Mutating a nanobody against a DUF1499 domain-containing protein

The target is a DUF1499 domain-containing protein from Photobacterium.

Target sequence: MKIIGFITAIGGLISGCADPQATPWQRQIDMPCDNKSHCVSTLEQREKFKLAPFTLTAKGIQRWSDIIAVAQTLPGAKLIEHDDTYFHIEVTSAVFGFVDDFEVKQHAQQLHVRSISRSGYSDFGVNRKRAHQFRTQLVEQQLIHDTSTTSD

Starting nanobody, numbered sequentially along the chain: QVQLVESGGGLVQAGGSLRLSCAASGFTVRSNSMRWYRQAPGKEREWVAAIMRGGGFTYYADSVKGRFTISRDNAKNTVYLQMNSLKPEDTAVYYCNVLKDIGTKYVPDYWGQGTQVTVSA

Computed backbone of the complex, before any changes:
Amino acid sequence: MKIIGFITAIGGLISGCADPQATPWQRQIDMPCDNKSHCVSTLEQREKFKLAPFTLTAKGIQRWSDIIAVAQTLPGAKLIEHDDTYFHIEVTSAVFGFVDDFEVKQHAQQLHVRSISRSGYSDFGVNRKRAHQFRTQLVEQQLIHDTSTTSD
Amino acid sequence: QVQLVESGGGLVQAGGSLRLSCAASGFTVRSNSMRWYRQAPGKEREWVAAIMRGGGFTYYADSVKGRFTISRDNAKNTVYLQMNSLKPEDTAVYYCNVLKDIGTKYVPDYWGQGTQVTVSA
């Protein structure tokens, strides 16, 4: 049995450098949240961690680069990795100095979104607020359908 | 081939203004969202501003809101960054950037060589 769950946090330790021979970043986008109040995900069913779906418009399907660009406008965002269906942003909170990981994957005409803090008992709602900002900007750009009547 | 060339950097006193240009070739700035980044000595590269394709929505980092303006001239295939009320902390190399959708699953990331902006106290 092969275990593909080991995550090397090398990217979060390096000031301006990544070692090309280091163990590749392990994507966490498909993982559920842990039990701490510092994570939200579209794949979670538990109300405390759950995000409503992000459903792509026809424009959103064709303009993945714009979805990446919107995410990069989030406060404190730094794009770490991207390809044609996935991106990873590190987000540094100006108020608390915490580092959060914001991951997005395009699948089956939806965006799966996961936002989690690397440390701390609670994020004081920061990860959910960030996901809401992202949703609002994508709706404004007509990249996802407007279902904002539901709470995030 | 895709190419981005920044210009317009220089030395300016605090409170002054500069206008950076990013001349694009190999694609059109009208059909692509364009961005400016900067990197100060000893610091990580940071995003500064973006202009989206289509409706021309603009976005700014909090540190530059109200002072910097991103725009484009489709006829010249050029993106601009107007920088007003410059502060010493704006000192950095400024880079132009585009992510292109090329009709495949690959979204290539293109960067210019950068232009130096130095703001003296």

All structures and binding outcomes here are computational predictions, and none has been measured.

1. What happens when the nanobody takes phenylalanine in place of Met52 in CDR2 and glutamate in place of Asp101 in CDR3? The modelled interface improves, and this design becomes the current lead. Phe52 keeps methionine's contacts with the target's Asp66, Ala69 and Gln141 and adds Val70. The longer Glu101 still hydrogen-bonds to target Ser65 and now reaches the backbone of neighbouring Trp64. Either mutation could be responsible.

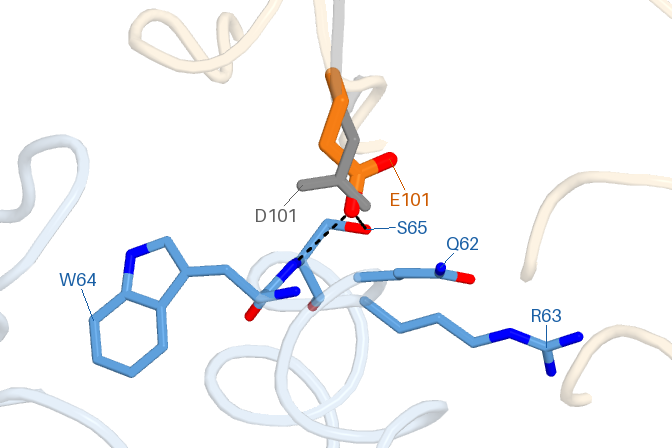
Glutamate in place of Asp101, with the old side chain gray, the new one orange, and target residues Gln62, Arg63, Trp64 and Ser65 blue. In every panel, a dashed line is a polar contact in that particular model; the text counts only contacts that most of the models share.

2. How does arginine in place of Lys105, in the binder's CDR3, compare? It scores level with the current lead, so lysine stays. Lysine only grazes target Asp84, whereas arginine, in a shifted pose, lies against target Trp64 and hydrogen-bonds to Gln106. These new contacts bring no predicted advantage.

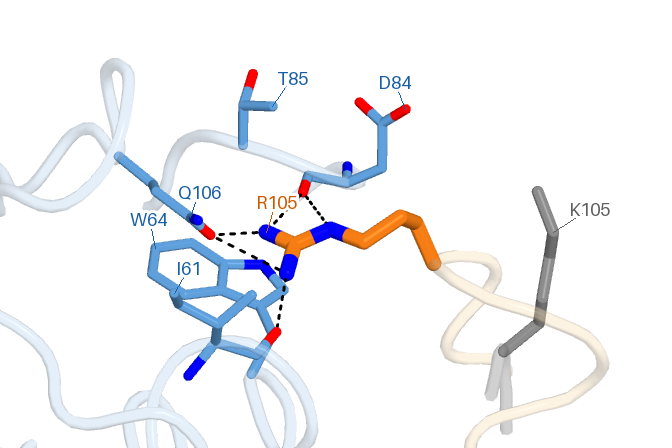
Arginine in place of Lys105, shown with target residues including Trp64, Asp84 and Gln106.

3. What does glutamate in place of Asp109 do in CDR3? Predicted affinity is higher, and the mutation is kept. Aspartate brushes the target's His82, while glutamate, with the same charge and a longer reach, brushes its Gln72 and Leu79. Such faint contacts do not explain the gain.

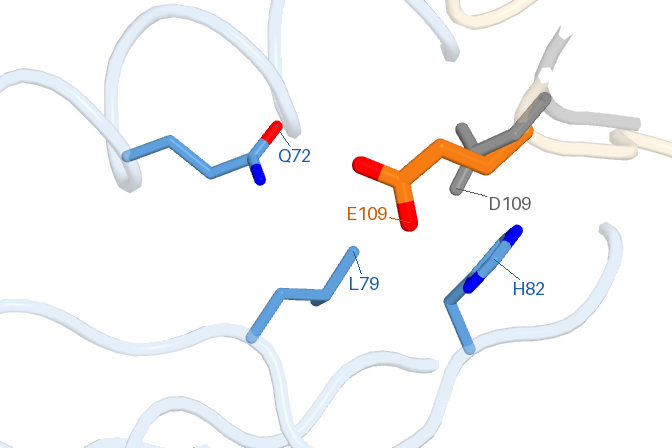
Glutamate in place of Asp109, near target Gln72, Leu79 and His82.

4. At the same binder position, how does tyrosine in place of Glu109 fare? It is predicted to impair binding, and Glu109 remains. Tyrosine turns light contact into a hydrogen bond with target Gln72 and close packing against Leu79 and His82, so the contacts do not account for the loss. The negative charge may matter, or the ring may be costly to accommodate.

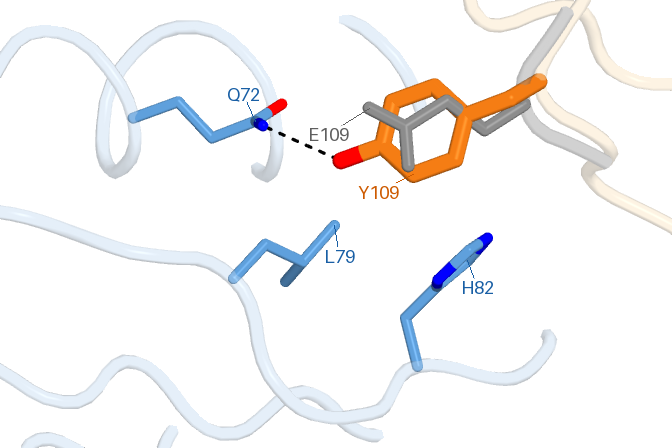
Tyrosine in place of Glu109, near target Gln72, Leu79 and His82.

5. What follows from serine in place of Tyr59 in CDR2, with isoleucine in place of Leu99 in CDR3? The pair scores far below the current lead and yields no reliable model of the complex. In the lead, Tyr59 rests against target Gln137 and hydrogen-bonds to Glu140, while Leu99 fits against target Ser65, Ile68 and His82. Serine is probably too short for the first role, and isoleucine may be the wrong shape for the second, but their effects cannot be separated.

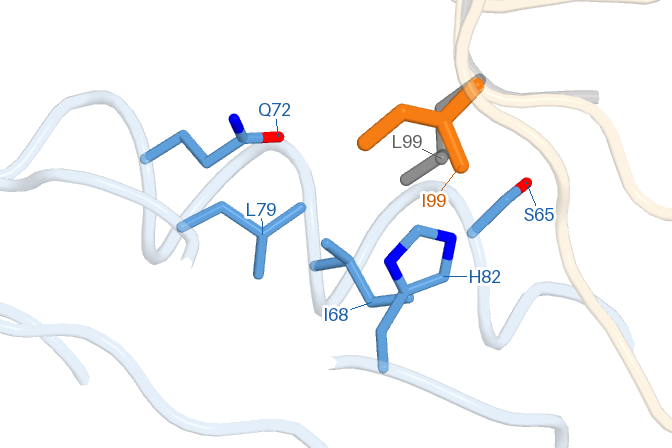
Isoleucine in place of Leu99, shown with target residues including Ser65, Ile68 and His82.

6. What is the effect of arginine in place of Tyr106 in CDR3? Predicted affinity is essentially unchanged, and the current lead stands. Neither side chain makes lasting contact with the target, which may be why so different a residue is tolerated.

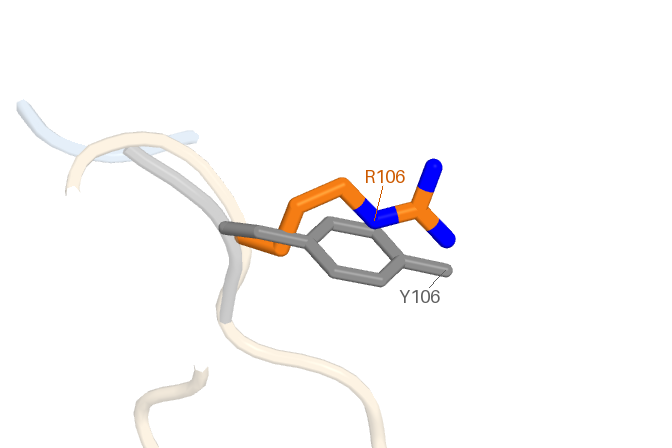
Arginine in place of Tyr106, with no target residue near enough to draw.

7. How does the binder respond to tyrosine in place of Phe52 and asparagine in place of Glu101? The modelled interface deteriorates sharply, leaving no dependable binding arrangement, and both mutations are dropped. Phe52 sits against a target patch that includes Ala69 and Val70, where an added hydroxyl might lack a partner. Asparagine, shorter and uncharged, might miss the hydrogen bonds that Glu101 makes to the target backbone at Trp64 and Ser65. Either or both could cause the loss.

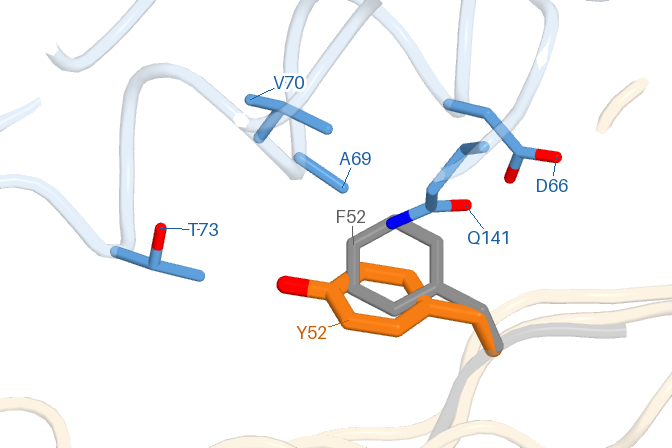
Tyrosine in place of Phe52, laid onto the earlier design's pose beside target Asp66, Ala69, Val70, Thr73 and Gln141.

8. What comes of threonine in place of both Ala50 in CDR2 and Val107 in CDR3? Predicted affinity is lower, so neither is kept. Binder position 50 only skims target Thr73 with either residue. Thr107 retains the backbone hydrogen bond to target His82 but loses valine's packing against Ser65 and His82. Trading a methyl group for a hydroxyl plausibly weakens that fit, though Thr50 may also contribute.

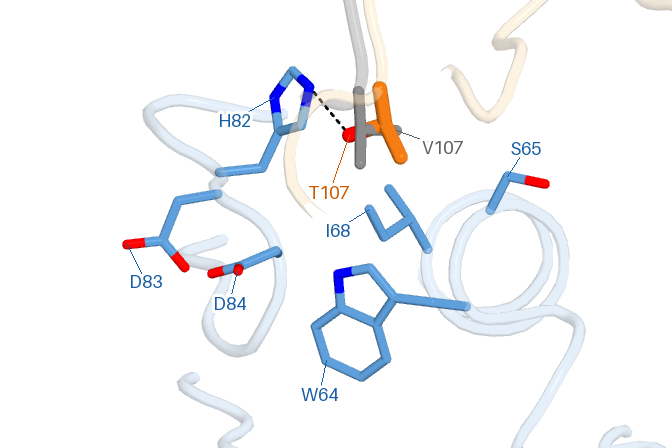
Threonine in place of Val107, shown with target residues including Ser65, Ile68 and His82.

9. What if CDR3 carries asparagine in place of Leu99 and phenylalanine in place of Lys105? The design scores far below the current lead and cannot be placed reliably on the target. Leu99 offers a nonpolar surface to target Ile68 and His82, and Lys105 lies against the acidic target Asp84. Making the first polar and the second uncharged could spoil both matches, but this round cannot apportion the damage.

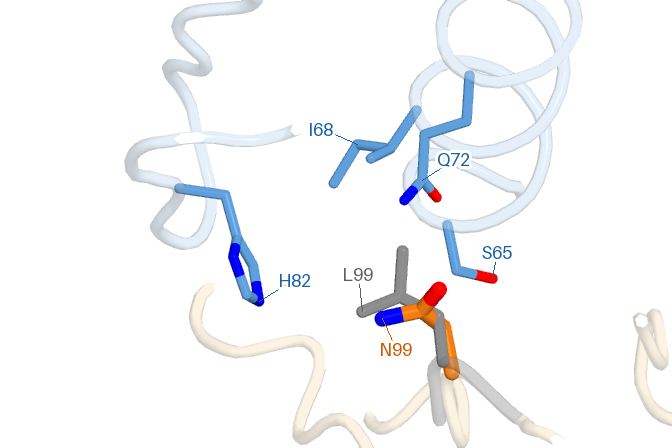
Asparagine in place of Leu99, laid onto the earlier design's pose beside target Ser65, Ile68, Gln72 and His82.

10. How does aspartate in place of Gly54 in CDR2 fare alongside arginine in place of Tyr106? The pair is predicted to improve binding, and both enter the current lead. Where glycine had no steady partner, Asp54 forms salt bridges with the target's Lys59 and Arg63, although binder Arg35 loses its hydrogen bond to target Gln72. Arg106 still makes no lasting contact and was neutral alone in round 6, so the new charge pairing is the likely source of the gain.

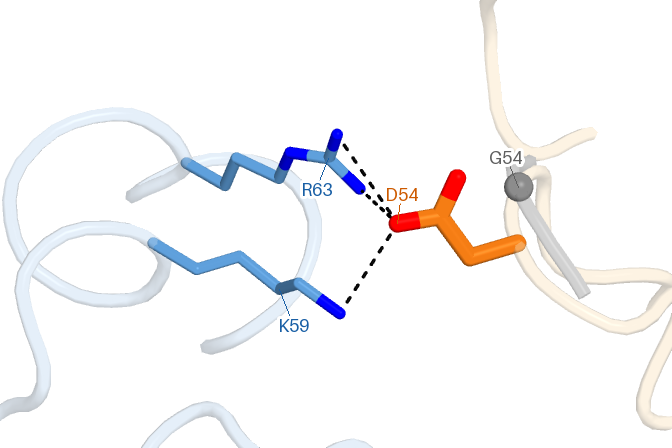
Aspartate in place of Gly54, beside target Lys59 and Arg63.

11. What does asparagine in place of the binder's Leu99 do by itself? The modelled interface deteriorates, and leucine stays. Its packing against target Ile68 and His82 gives way to glancing contacts with Ser65, Gln72 and His82. Binder Arg35 and Val107 gain contact with target Gln72 and His82 respectively, without making up the difference. Position 99 appears to need a nonpolar side chain.

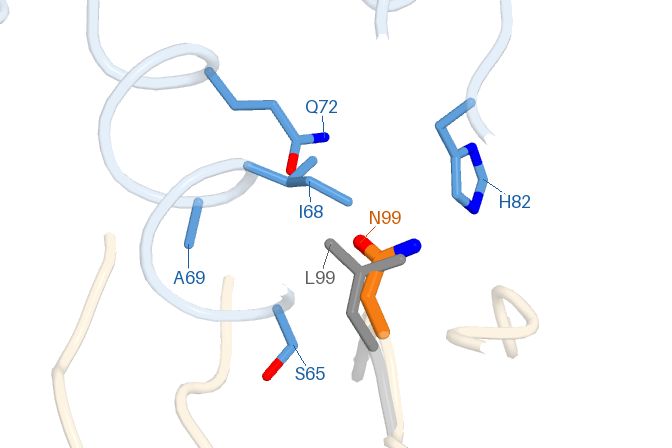
Asparagine in place of Leu99, among target Ser65, Ile68, Ala69, Gln72 and His82.

12. What results from aspartate in place of Gly55 in CDR2 and proline in place of Thr104 in CDR3? Predicted affinity is much lower, and the pair is discarded. Neither original residue steadily engages the target. Asp55 now grazes target Lys59, Pro104 grazes target Asp84, and binder Lys105 settles against that same aspartate. None of this explains the drop, but losing a flexible glycine or adding a rigid proline may strain a loop.

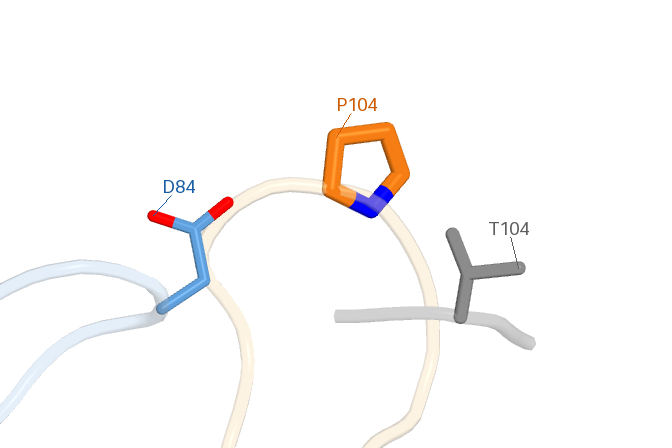
Proline in place of Thr104 near target Asp84, with the old binder laid onto the new pose.

13. What happens with methionine in place of Phe52, restoring the binder's starting residue? It is predicted to impair binding greatly, so Phe52 is retained. Methionine still meets target Asp66 and Gln141 but loses Ala69 and Val70. Binder Tyr59 and Glu101 also lose packing against target Gln137 and Arg63 respectively, although Arg35 regains its hydrogen bond to target Gln72. This lone mutation suggests that the ring covers the nonpolar patch better and contributed to the gain in round 1.

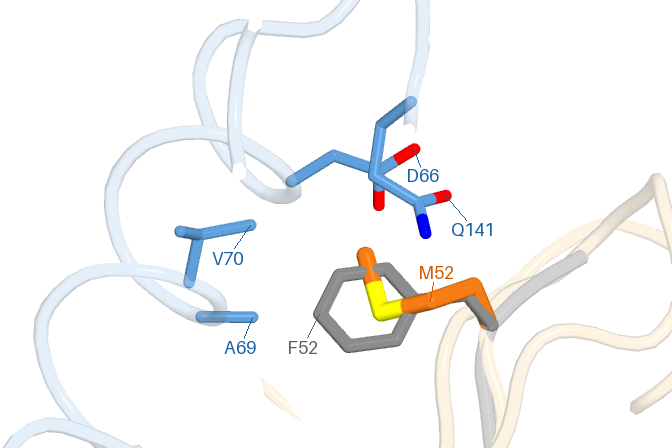
Methionine in place of Phe52, beside target Asp66, Ala69, Val70 and Gln141.

14. How do proline in place of Ser33 in CDR1 and tyrosine in place of Pro108 in CDR3 affect the design? It scores above the current lead and replaces it. Pro33 trades serine's hydrogen bond to target Asp66 for packing against Asp66 and Ala69. Binder Arg35 again bonds to target Gln72, Val107 gains target Ile68, and Leu99 exchanges target His82 for Ala69. Position 108 has no steady contact before or after, yet removing its proline could reshape CDR3, so neither mutation can take sole credit.

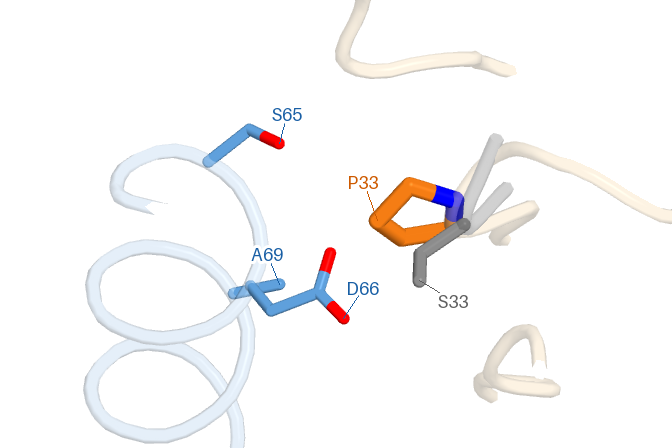
Proline in place of Ser33, beside target Ser65, Asp66 and Ala69.

15. What about tyrosine in place of Arg35 in CDR1 with phenylalanine in place of Ala50 in CDR2? The modelled interface deteriorates severely, with no trustworthy pose, and neither is adopted. Arg35 had hydrogen-bonded to target Gln72, and the small Ala50 had lightly touched target Thr73. Two aromatic rings may crowd this area, though their separate effects are unknown.

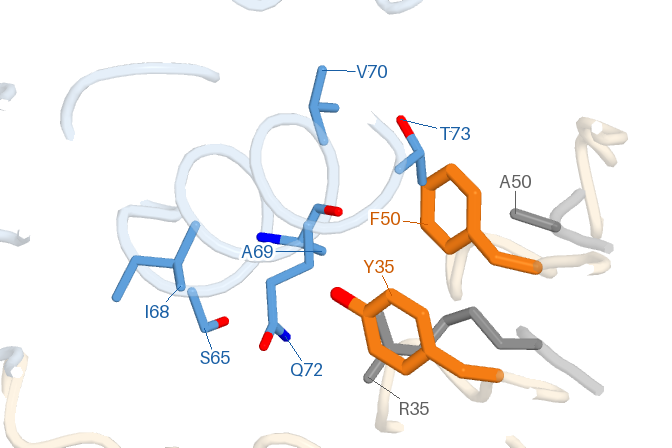
Tyrosine in place of Arg35 and phenylalanine in place of Ala50, shown with target residues including Ala69, Gln72 and Thr73.

The best design overall comes from round 14 and scores far above the starting nanobody, with a confidently predicted interface. Its new residues are Pro33, Phe52, Asp54, Glu101, Arg106, Tyr108 and Glu109.

Final sequence: QVQLVESGGGLVQAGGSLRLSCAASGFTVRSNPMRWYRQAPGKEREWVAAIFRDGGFTYYADSVKGRFTISRDNAKNTVYLQMNSLKPEDTAVYYCNVLKEIGTKRVYEYWGQGTQVTVSA

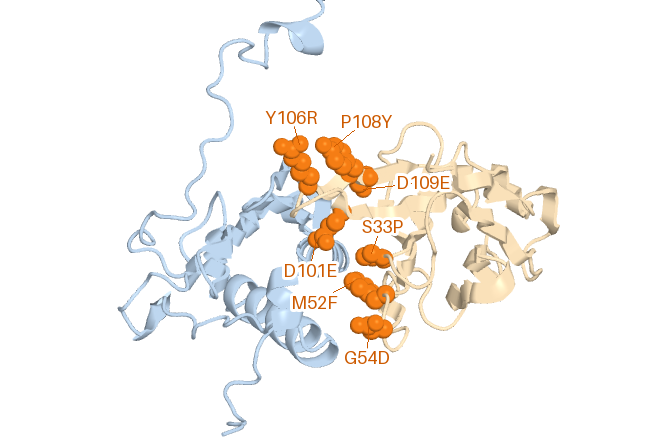
The whole final complex, with the target pale blue, the binder pale orange, and side chains that differ from the start as orange spheres.

The predictions favor a binder that covers the target's helix from Trp64 to Thr73 with well-fitting nonpolar side chains. The clearest cases are phenylalanine at binder position 52, over target Ala69 and Val70, and leucine at 99, against target Ile68. Binder Pro33 and Val107 extend that surface, though their support comes from paired mutations.

Around this core, the predictions favor complementary polar groups: binder Asp54 facing target Lys59 and Arg63, Glu101 reaching the target backbone at Trp64 and Ser65, Arg35 and Tyr37 bonding to target Gln72, and Tyr59 bonding to target Glu140 and Gln141. Glutamate is also preferred at binder position 109, for unclear reasons. The binder's Glu44, Trp47, Arg53 and Phe57 make further contacts but, like Tyr37, are never varied.

The predictions argue against giving up the ring at binder position 52, making 99 polar or putting tyrosine at 109. More tentatively, they disfavor aromatic rings at both 35 and 50, a short side chain at 59, added hydroxyls at 52 or 107, and aspartate at 55 combined with proline at 104.